# Side-chain replacements in a minibinder against a Veillonella nucleotidyl transferase domain protein

The target is the polymerase nucleotidyl transferase domain-containing protein from Veillonella.

Target sequence: MDLLKKYKNNHIIEKLIENIFLYSRFNNVYLFGSILSNVKINISDIDMLLIYDLFTNDIVHSVDNIKAKLKDITGHEIHLTVLSISELNELRFLEKLNSKYLKIK

Starting minibinder sequence: MLSPEERAARVRELAREVAAEARRRGIDPSAFLPRPDGPAPDYRIEEFKEFPRLLREFTVRRLERGGDPLSPDEVRAALREL

In silico complex, binder last:
């Protein structure tokens, strides 16, 4: 898959990947939405999908920390979709994205 | 600490609060509550962002009351039975 190569020179995506330590409590992390579009329309918000296994206080606090830190780092509002593994599968969320996502963890 | 019956009662109470707030916001949660063996869910990604955010708001508020956390999965299961 060449999606990571396609986005190599995207400074926002590079910053999200460089800060992968922020996502340590999550099993998987995906980008989706306008940040992946090649349309020359300004990106206003960054859409991210965070997948966890067990719902804990650590997950809740990590979500808040990620949103705040990435807003500071990127200068964009961060819209986090947080799902358990069960929710991801039952809702078929990745299917709904129709391959328009980038797994960064 | 909580018996299975006490936990189920707490989950049902939270599910009722979530349902009431969803109605106030004009959110229809039925598209986001598929049964495991049922048809594929029929929702749009834009609609989905709003309901999971609402669920998280309520589950976080309950964490502040102490005790074991009530997960979004448990609340969704209870919502299916309302």
């Amino acid at each position: 898959m060449d999606l990571l190569k396609k986005y190599k020179n995207n400074h926002i995506i590079e910053k999200l990947i460089e800060n992968i330590f922020l996502y340590s409590r999550f099993n998987n992390v995906y980008l989706f939405g306008s940040i992946l579009s090649n349309v020359k329309i300004n990106i206003s918000d960054i859409d991210m999908l965070l997948i966890y296994d067990l719902f804990t206080n650590d997950i809740v606090h990590s979500v808040d920390n990620i949103k705040a830190k990435l807003k500071d780092i990127t200068g964009h509002e961060i819209h986090l979709t947080v799902l358990s593994i069960s929710e991801l599968n039952e809702l078929r969320f990745l299917e709904k994205l129709n391959s328009k996502y980038l797994k960064i963890k | 600490m909580l018996s299975p019956e006490e936990r189920a009662a707490r989950v049902r109470e939270l599910a009722r609060e979530v349902a009431a707030e969803a109605r106030r916001r004009g959110i229809d949660p039925s598209a986001f509550l598929p049964r495991p063996d049922g048809p594929a869910p029929d929702y749009r990604i834009e609609e989905f962002k709003e309901f999971p955010r609402l669920l998280r708001e309520f589950t976080v508020r309950r964490l502040e009351r102490g005790g074991d956390p009530l997960s979004p999965d448990e609340v969704r299961a209870a919502l299916r039975e309302l």

All structures are predicted, and every effect on binding is computed from those models rather than measured.

## Helix 2 and the surface around target Leu91

The first mutant combines Phe48→Leu and Pro52→Phe in binder helix 2 and is predicted to bind far better than the starting design. Leu48 keeps target Leu91 and Phe93 but gives up Thr81 and Leu83. Whereas Pro52 has no steady partner, Phe52 lies against target Leu83, Glu87 and Leu91. The new ring plausibly covers this largely hydrophobic surface better, and removing a proline may regularize the helix, although the replacements are not tested separately. Both are carried forward in the current lead.

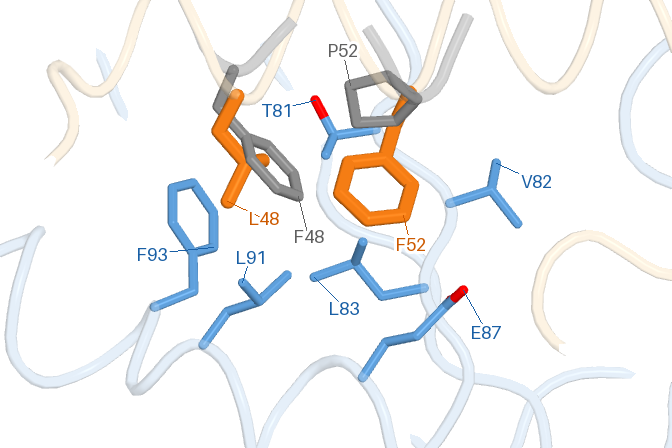
Phe48→Leu and Pro52→Phe near target Leu83, Glu87, Leu91 and Phe93, with old side chains in gray, new ones in orange and target residues in blue. Dashes in these pictures mark polar contacts in a single prediction; the description keeps to bonds found in a majority of the models.

## The edge near target Phe55 and Asn57, and outlying positions

Pro69→Gly with Ser71→Thr, in the loop before binder helix 3, is predicted to diminish binding relative to the current lead. Thr71 touches target Phe55 as serine does, but Gly69 loses the proline's contact with target Asn57. Binder Asp73 also loses its hydrogen bond to target Ser84. Neither replacement is kept.

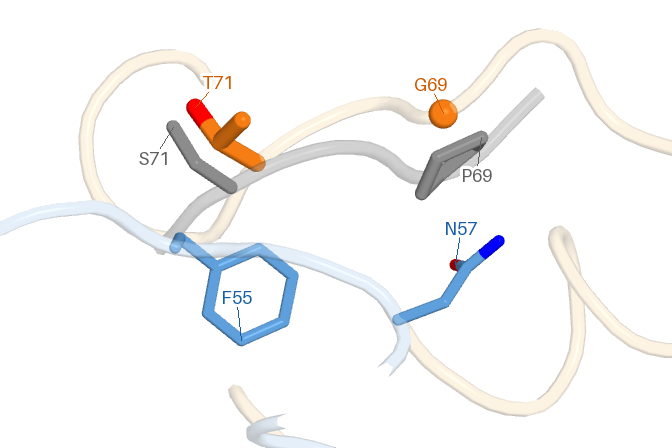
Pro69→Gly and Ser71→Thr beside target Phe55 and Asn57.

Pairing Ser71→Thr with Val18→Ile in helix 1 also underperforms in silico and is set aside. Position 18 makes no steady target contact with either side chain. Thr71 still meets target Phe55, yet binder Asp73 again parts from target Ser84 and Glu87. This recurrence suggests that the branched threonine disturbs the start of helix 3.

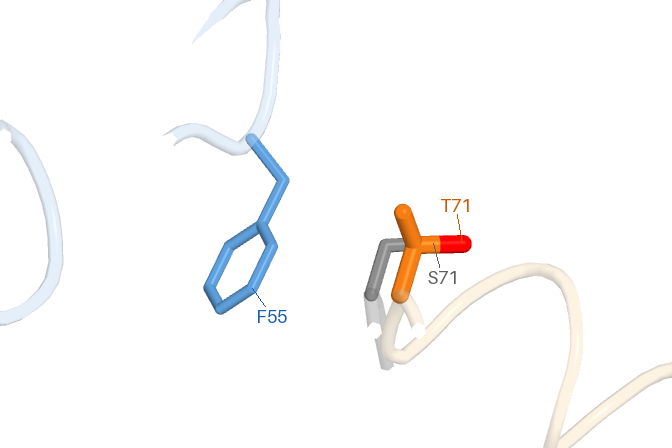
Ser71→Thr next to target Phe55.

The helix 2 mutant carrying Leu55→Met and Gly66→Thr is predicted to bind better and becomes the current lead, with both replacements retained. Neither position steadily touches the target before or after. Binder Leu63 gains a contact with target Asn57, but the contacts otherwise leave the improvement unexplained.

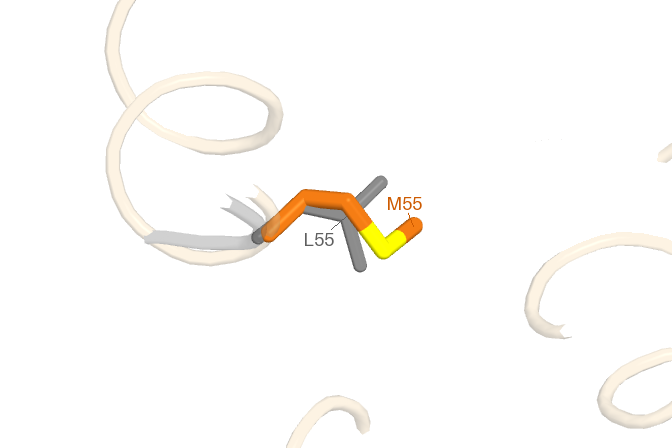
Leu55→Met, with no target residue near enough to be drawn.

## The central surface around target Asp64 and Glu87

Phe52→Val together with Ser71→Asp is predicted to diminish binding sharply. Asp71 preserves the contact with target Phe55. Val52 touches target Thr81 and Leu83 but does not reach Glu87 and Leu91 as the ring does, suggesting that it is too small for the site.

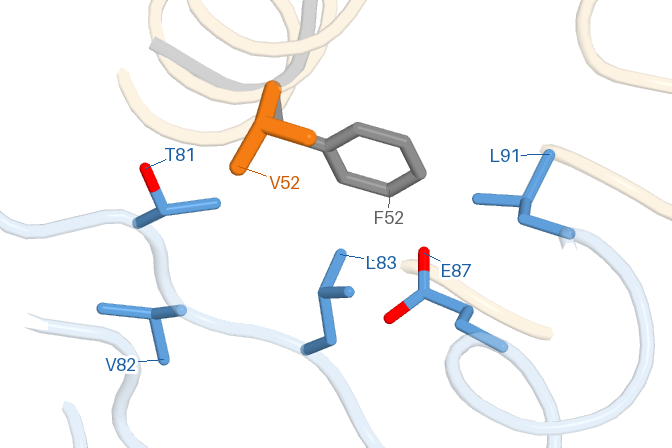
Phe52→Val among target Thr81, Leu83, Glu87 and Leu91.

With Arg56→Lys in helix 2 and Arg76→Tyr in helix 3, the binder underperforms by a wide margin in silico. Arg56 rests on target Val63 and forms a salt bridge with Asp64, whereas Lys56, in a shifted pose, engages the target's Val82 backbone and Glu87. Tyr76 stays against target Glu87 but cannot reproduce the arginine's salt bridge to Glu90. Losing the original charge pairs may be what lets the binder move.

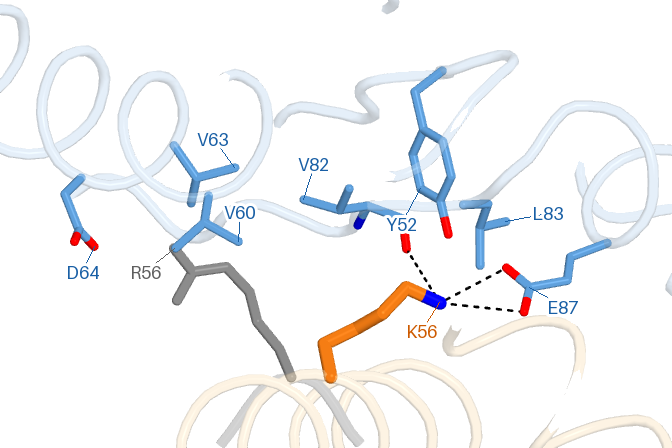
Arg56→Lys with target Val63, Asp64, Val82 and Glu87.

A mutant joining Arg56→Lys to Leu63→His, also in helix 2, is predicted to bind worse. Here Lys56 retains target Val63 and the salt bridge to Asp64, while His63 keeps the leucine's contact with target Asn57 and adds a hydrogen bond to it. These contacts do not explain the decline.

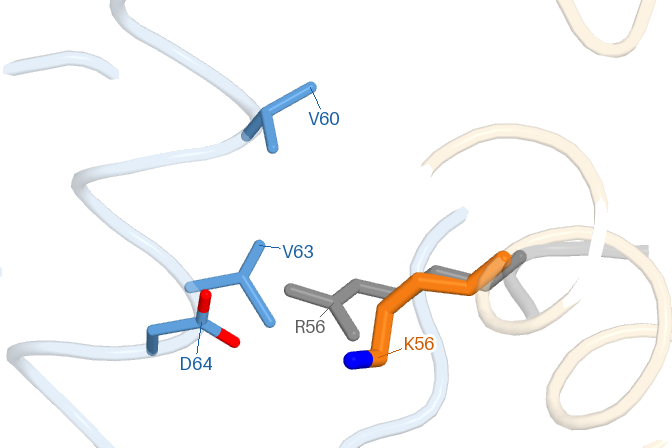
Arg56→Lys near target Val60, Val63 and Asp64.

## The loop before helix 2 and the neighboring helical face

Ala40→Tyr in the binder loop, combined with Arg53→Pro in helix 2, greatly underperforms in silico. Ala40 only grazes target Arg92, as Arg53 does target His79, yet the mutant cannot be placed on the target with confidence. A proline within the helix or a bulky ring in the loop could be responsible.

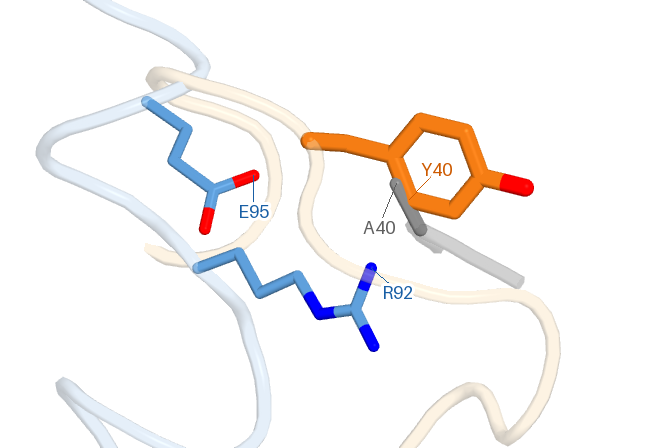
Ala40→Tyr near target Arg92 and Glu95, with the mutant overlaid on the earlier design's pose.

Introducing Tyr43→Phe in the same loop along with Arg56→Gly is predicted to diminish binding. Phe43 still nestles against target Leu91, Phe93 and Lys96, but lacks the hydroxyl that bonds to the Leu91 backbone. Gly56 abandons target Val63 and Asp64. Either lost polar interaction could contribute.

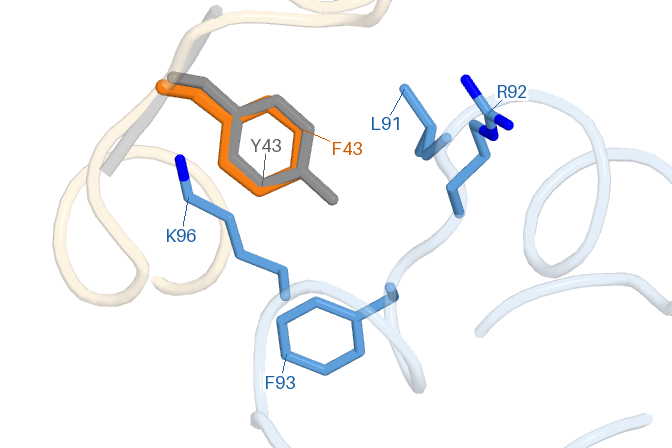
Tyr43→Phe beside target Leu91, Arg92, Phe93 and Lys96.

The Phe52→Leu and Arg76→His mutant is predicted to bind much worse. Of the ring's partners, Leu52 keeps only target Leu83. His76 hydrogen-bonds to target Glu87, but the salt bridge to Glu90 disappears. Like valine, leucine at position 52 seems unable to span the surface out to target Leu91.

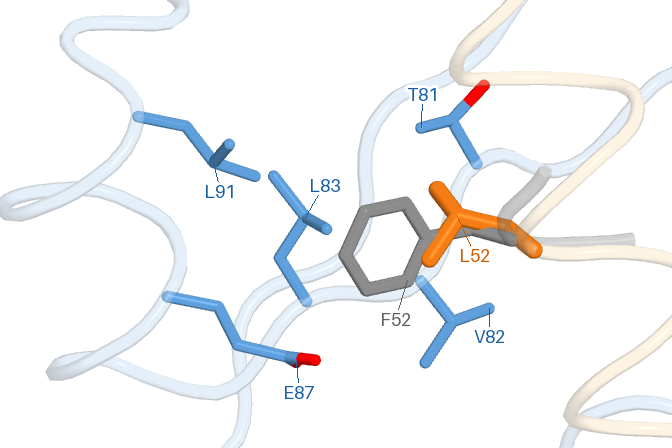
Phe52→Leu with target Leu83, Glu87 and Leu91.

Lys49→Phe in helix 2 plus Asp73→Ser in helix 3 underperforms heavily in silico. Phe49 retains target Phe32 and adds His79 and Phe93, but forfeits the lysine's salt bridge to Asp47. Ser73 removes a negative charge close to target Glu87 and Glu90, while losing the hydrogen bond to Ser84. Extra packing and reduced repulsion apparently fail to offset the missing polar bonds.

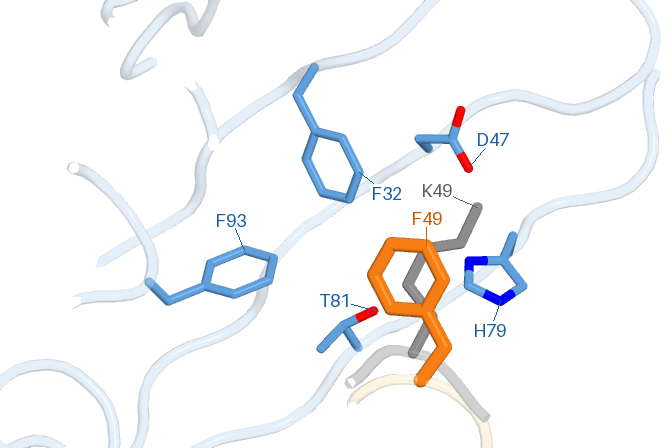
Lys49→Phe among target Phe32, Asp47, His79 and Phe93.

When Leu48→Ile accompanies Arg56→Asn, the design is predicted to bind far worse. Ile48 keeps target Phe93 but exchanges Leu91 for Lys96. The short, neutral Asn56 merely brushes target Val63 and has no salt bridge to Asp64. Binder Phe32 and Pro41 also leave target Leu91, and binder Tyr43 loses its hydrogen bond there, so the disturbance extends into the loop.

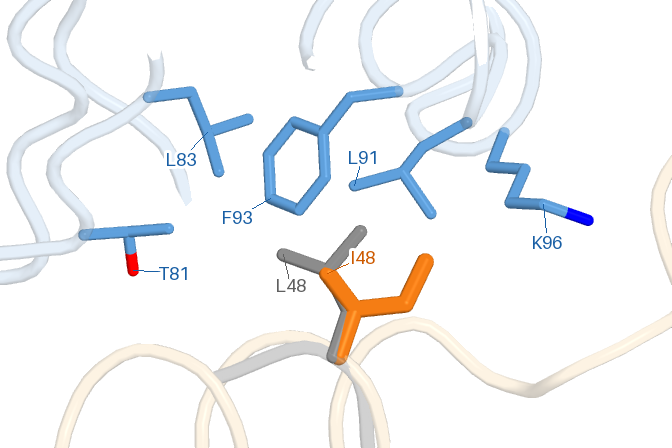
Leu48→Ile near target Leu91, Phe93 and Lys96.

## The patches around target Phe93 and Phe55

Ile45→Pro in helix 2 and Pro72→Leu in helix 3 are together predicted to diminish binding severely. Ile45 sits against target Phe93, Lys96 and Leu97, and Pro72 against target Phe55. Neither new residue finds a steady partner and the binder shifts, consistent with a loss of hydrophobic anchoring at both patches.

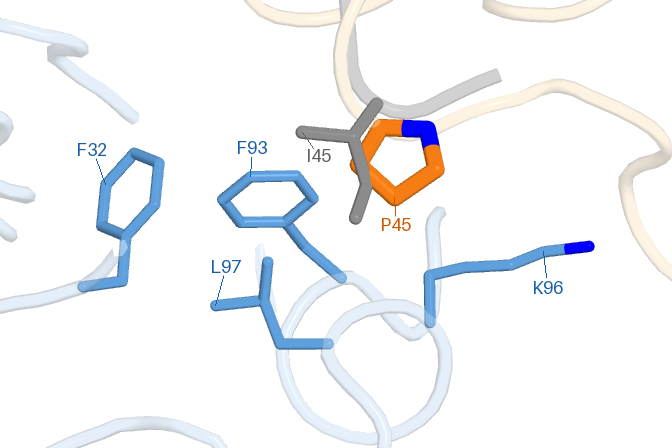
Ile45→Pro with target Phe32, Phe93, Lys96 and Leu97.

Combining Ile45→Arg with Arg76→Ser gives a mutant that strongly underperforms in silico. No reliable placement emerges, so its contacts cannot be read. Likely causes are a charge introduced beside target Phe93 and Leu97, and removal of the arginine that pairs with target Glu90.

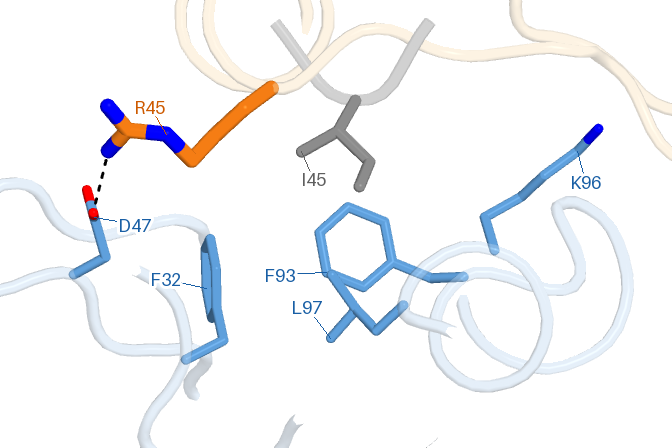
Ile45→Arg near target Phe93, Lys96 and Leu97.

Much worse binding is predicted for the loop replacement Pro34→Phe paired with Lys49→Pro. Phe34 makes fuller contact with target Glu90 than proline does. Pro49, however, only skims target Thr81 and surrenders the lysine's contacts with target Phe32 and Asp47. As with phenylalanine at position 49, the missing salt bridge is a plausible cost, and proline may also strain the helix.

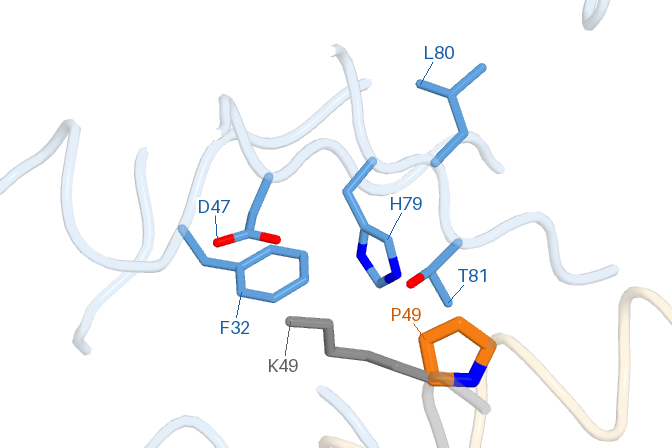
Lys49→Pro beside target Phe32, Asp47 and Thr81.

Leu48→Phe, a return to the starting residue, combined with Leu63→Ile is predicted to diminish binding greatly. Phe48 adds target Leu83 to the leucine's contacts, while binder Phe52 leaves that residue and picks up target Thr81 and Val82. This suggests that the rings compete for space. Ile63 may share the blame, since it only lightly touches target Asn57 and Val60.

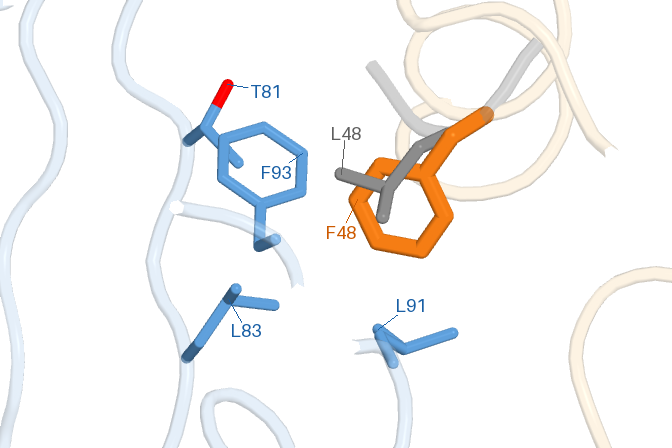
Leu48→Phe among target Thr81, Leu83, Leu91 and Phe93.

The mutant bearing Leu48→Val and Pro72→Arg substantially underperforms the current lead in silico. The smaller Val48 holds target Phe93 but not Leu91. Arg72 trades the proline's contact with target Phe55 for a hydrogen bond to the Val82 backbone and a salt bridge to Glu87, and binder Asp73 loses target Ser84. The new polar bonds appear not to compensate for these losses.

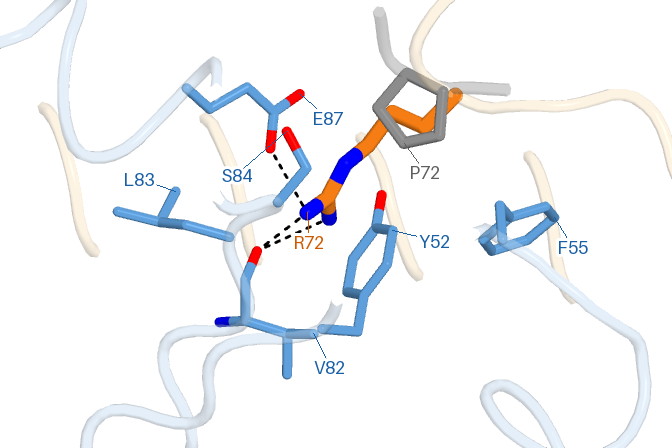
Pro72→Arg with target Phe55, Val82, Ser84 and Glu87.

## The whole interface

The best design overall carries Phe48→Leu, Pro52→Phe, Leu55→Met and Gly66→Thr. It is predicted to bind far better than the starting design, and its interface is modelled with confidence.

Final sequence: MLSPEERAARVRELAREVAAEARRRGIDPSAFLPRPDGPAPDYRIEELKEFFRLMREFTVRRLERTGDPLSPDEVRAALREL

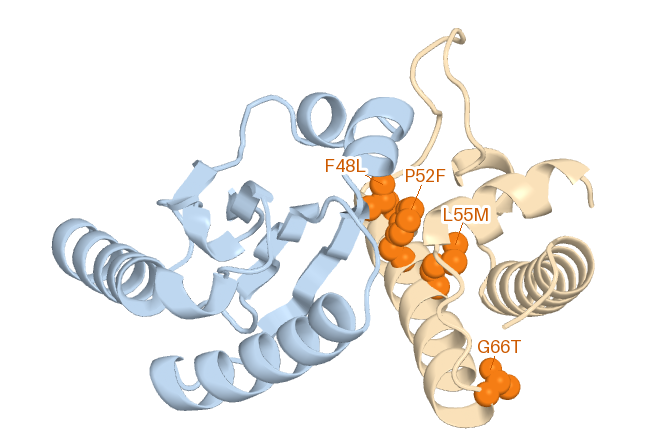
The final complex, with the target in pale blue, the binder in pale orange and side chains that differ from the start as orange spheres.

The predictions favor a binder that covers target Leu83, Leu91, Phe93 and Leu97 with well-fitted hydrophobic side chains: isoleucine at position 45, leucine at 48 and phenylalanine at 52. Binder Tyr43 adds a ring and a hydrogen bond to the target backbone, while binder Pro72 covers target Phe55. Around these patches, the models favor salt bridges from binder Lys49, Arg56 and Arg76 to target Asp47, Asp64 and Glu90, respectively, and a hydrogen bond from binder Asp73 to target Ser84. Binder Met55 and Thr66 are favored as a pair, presumably through indirect effects.

The predictions disfavor mutants with a smaller side chain at binder position 52, a second ring or a β-branched residue at 48, threonine at 71, new prolines in helix 2, or loss of the positive charges at 49, 56 and 76. Because every mutant contains two replacements, each single-position preference remains an inference.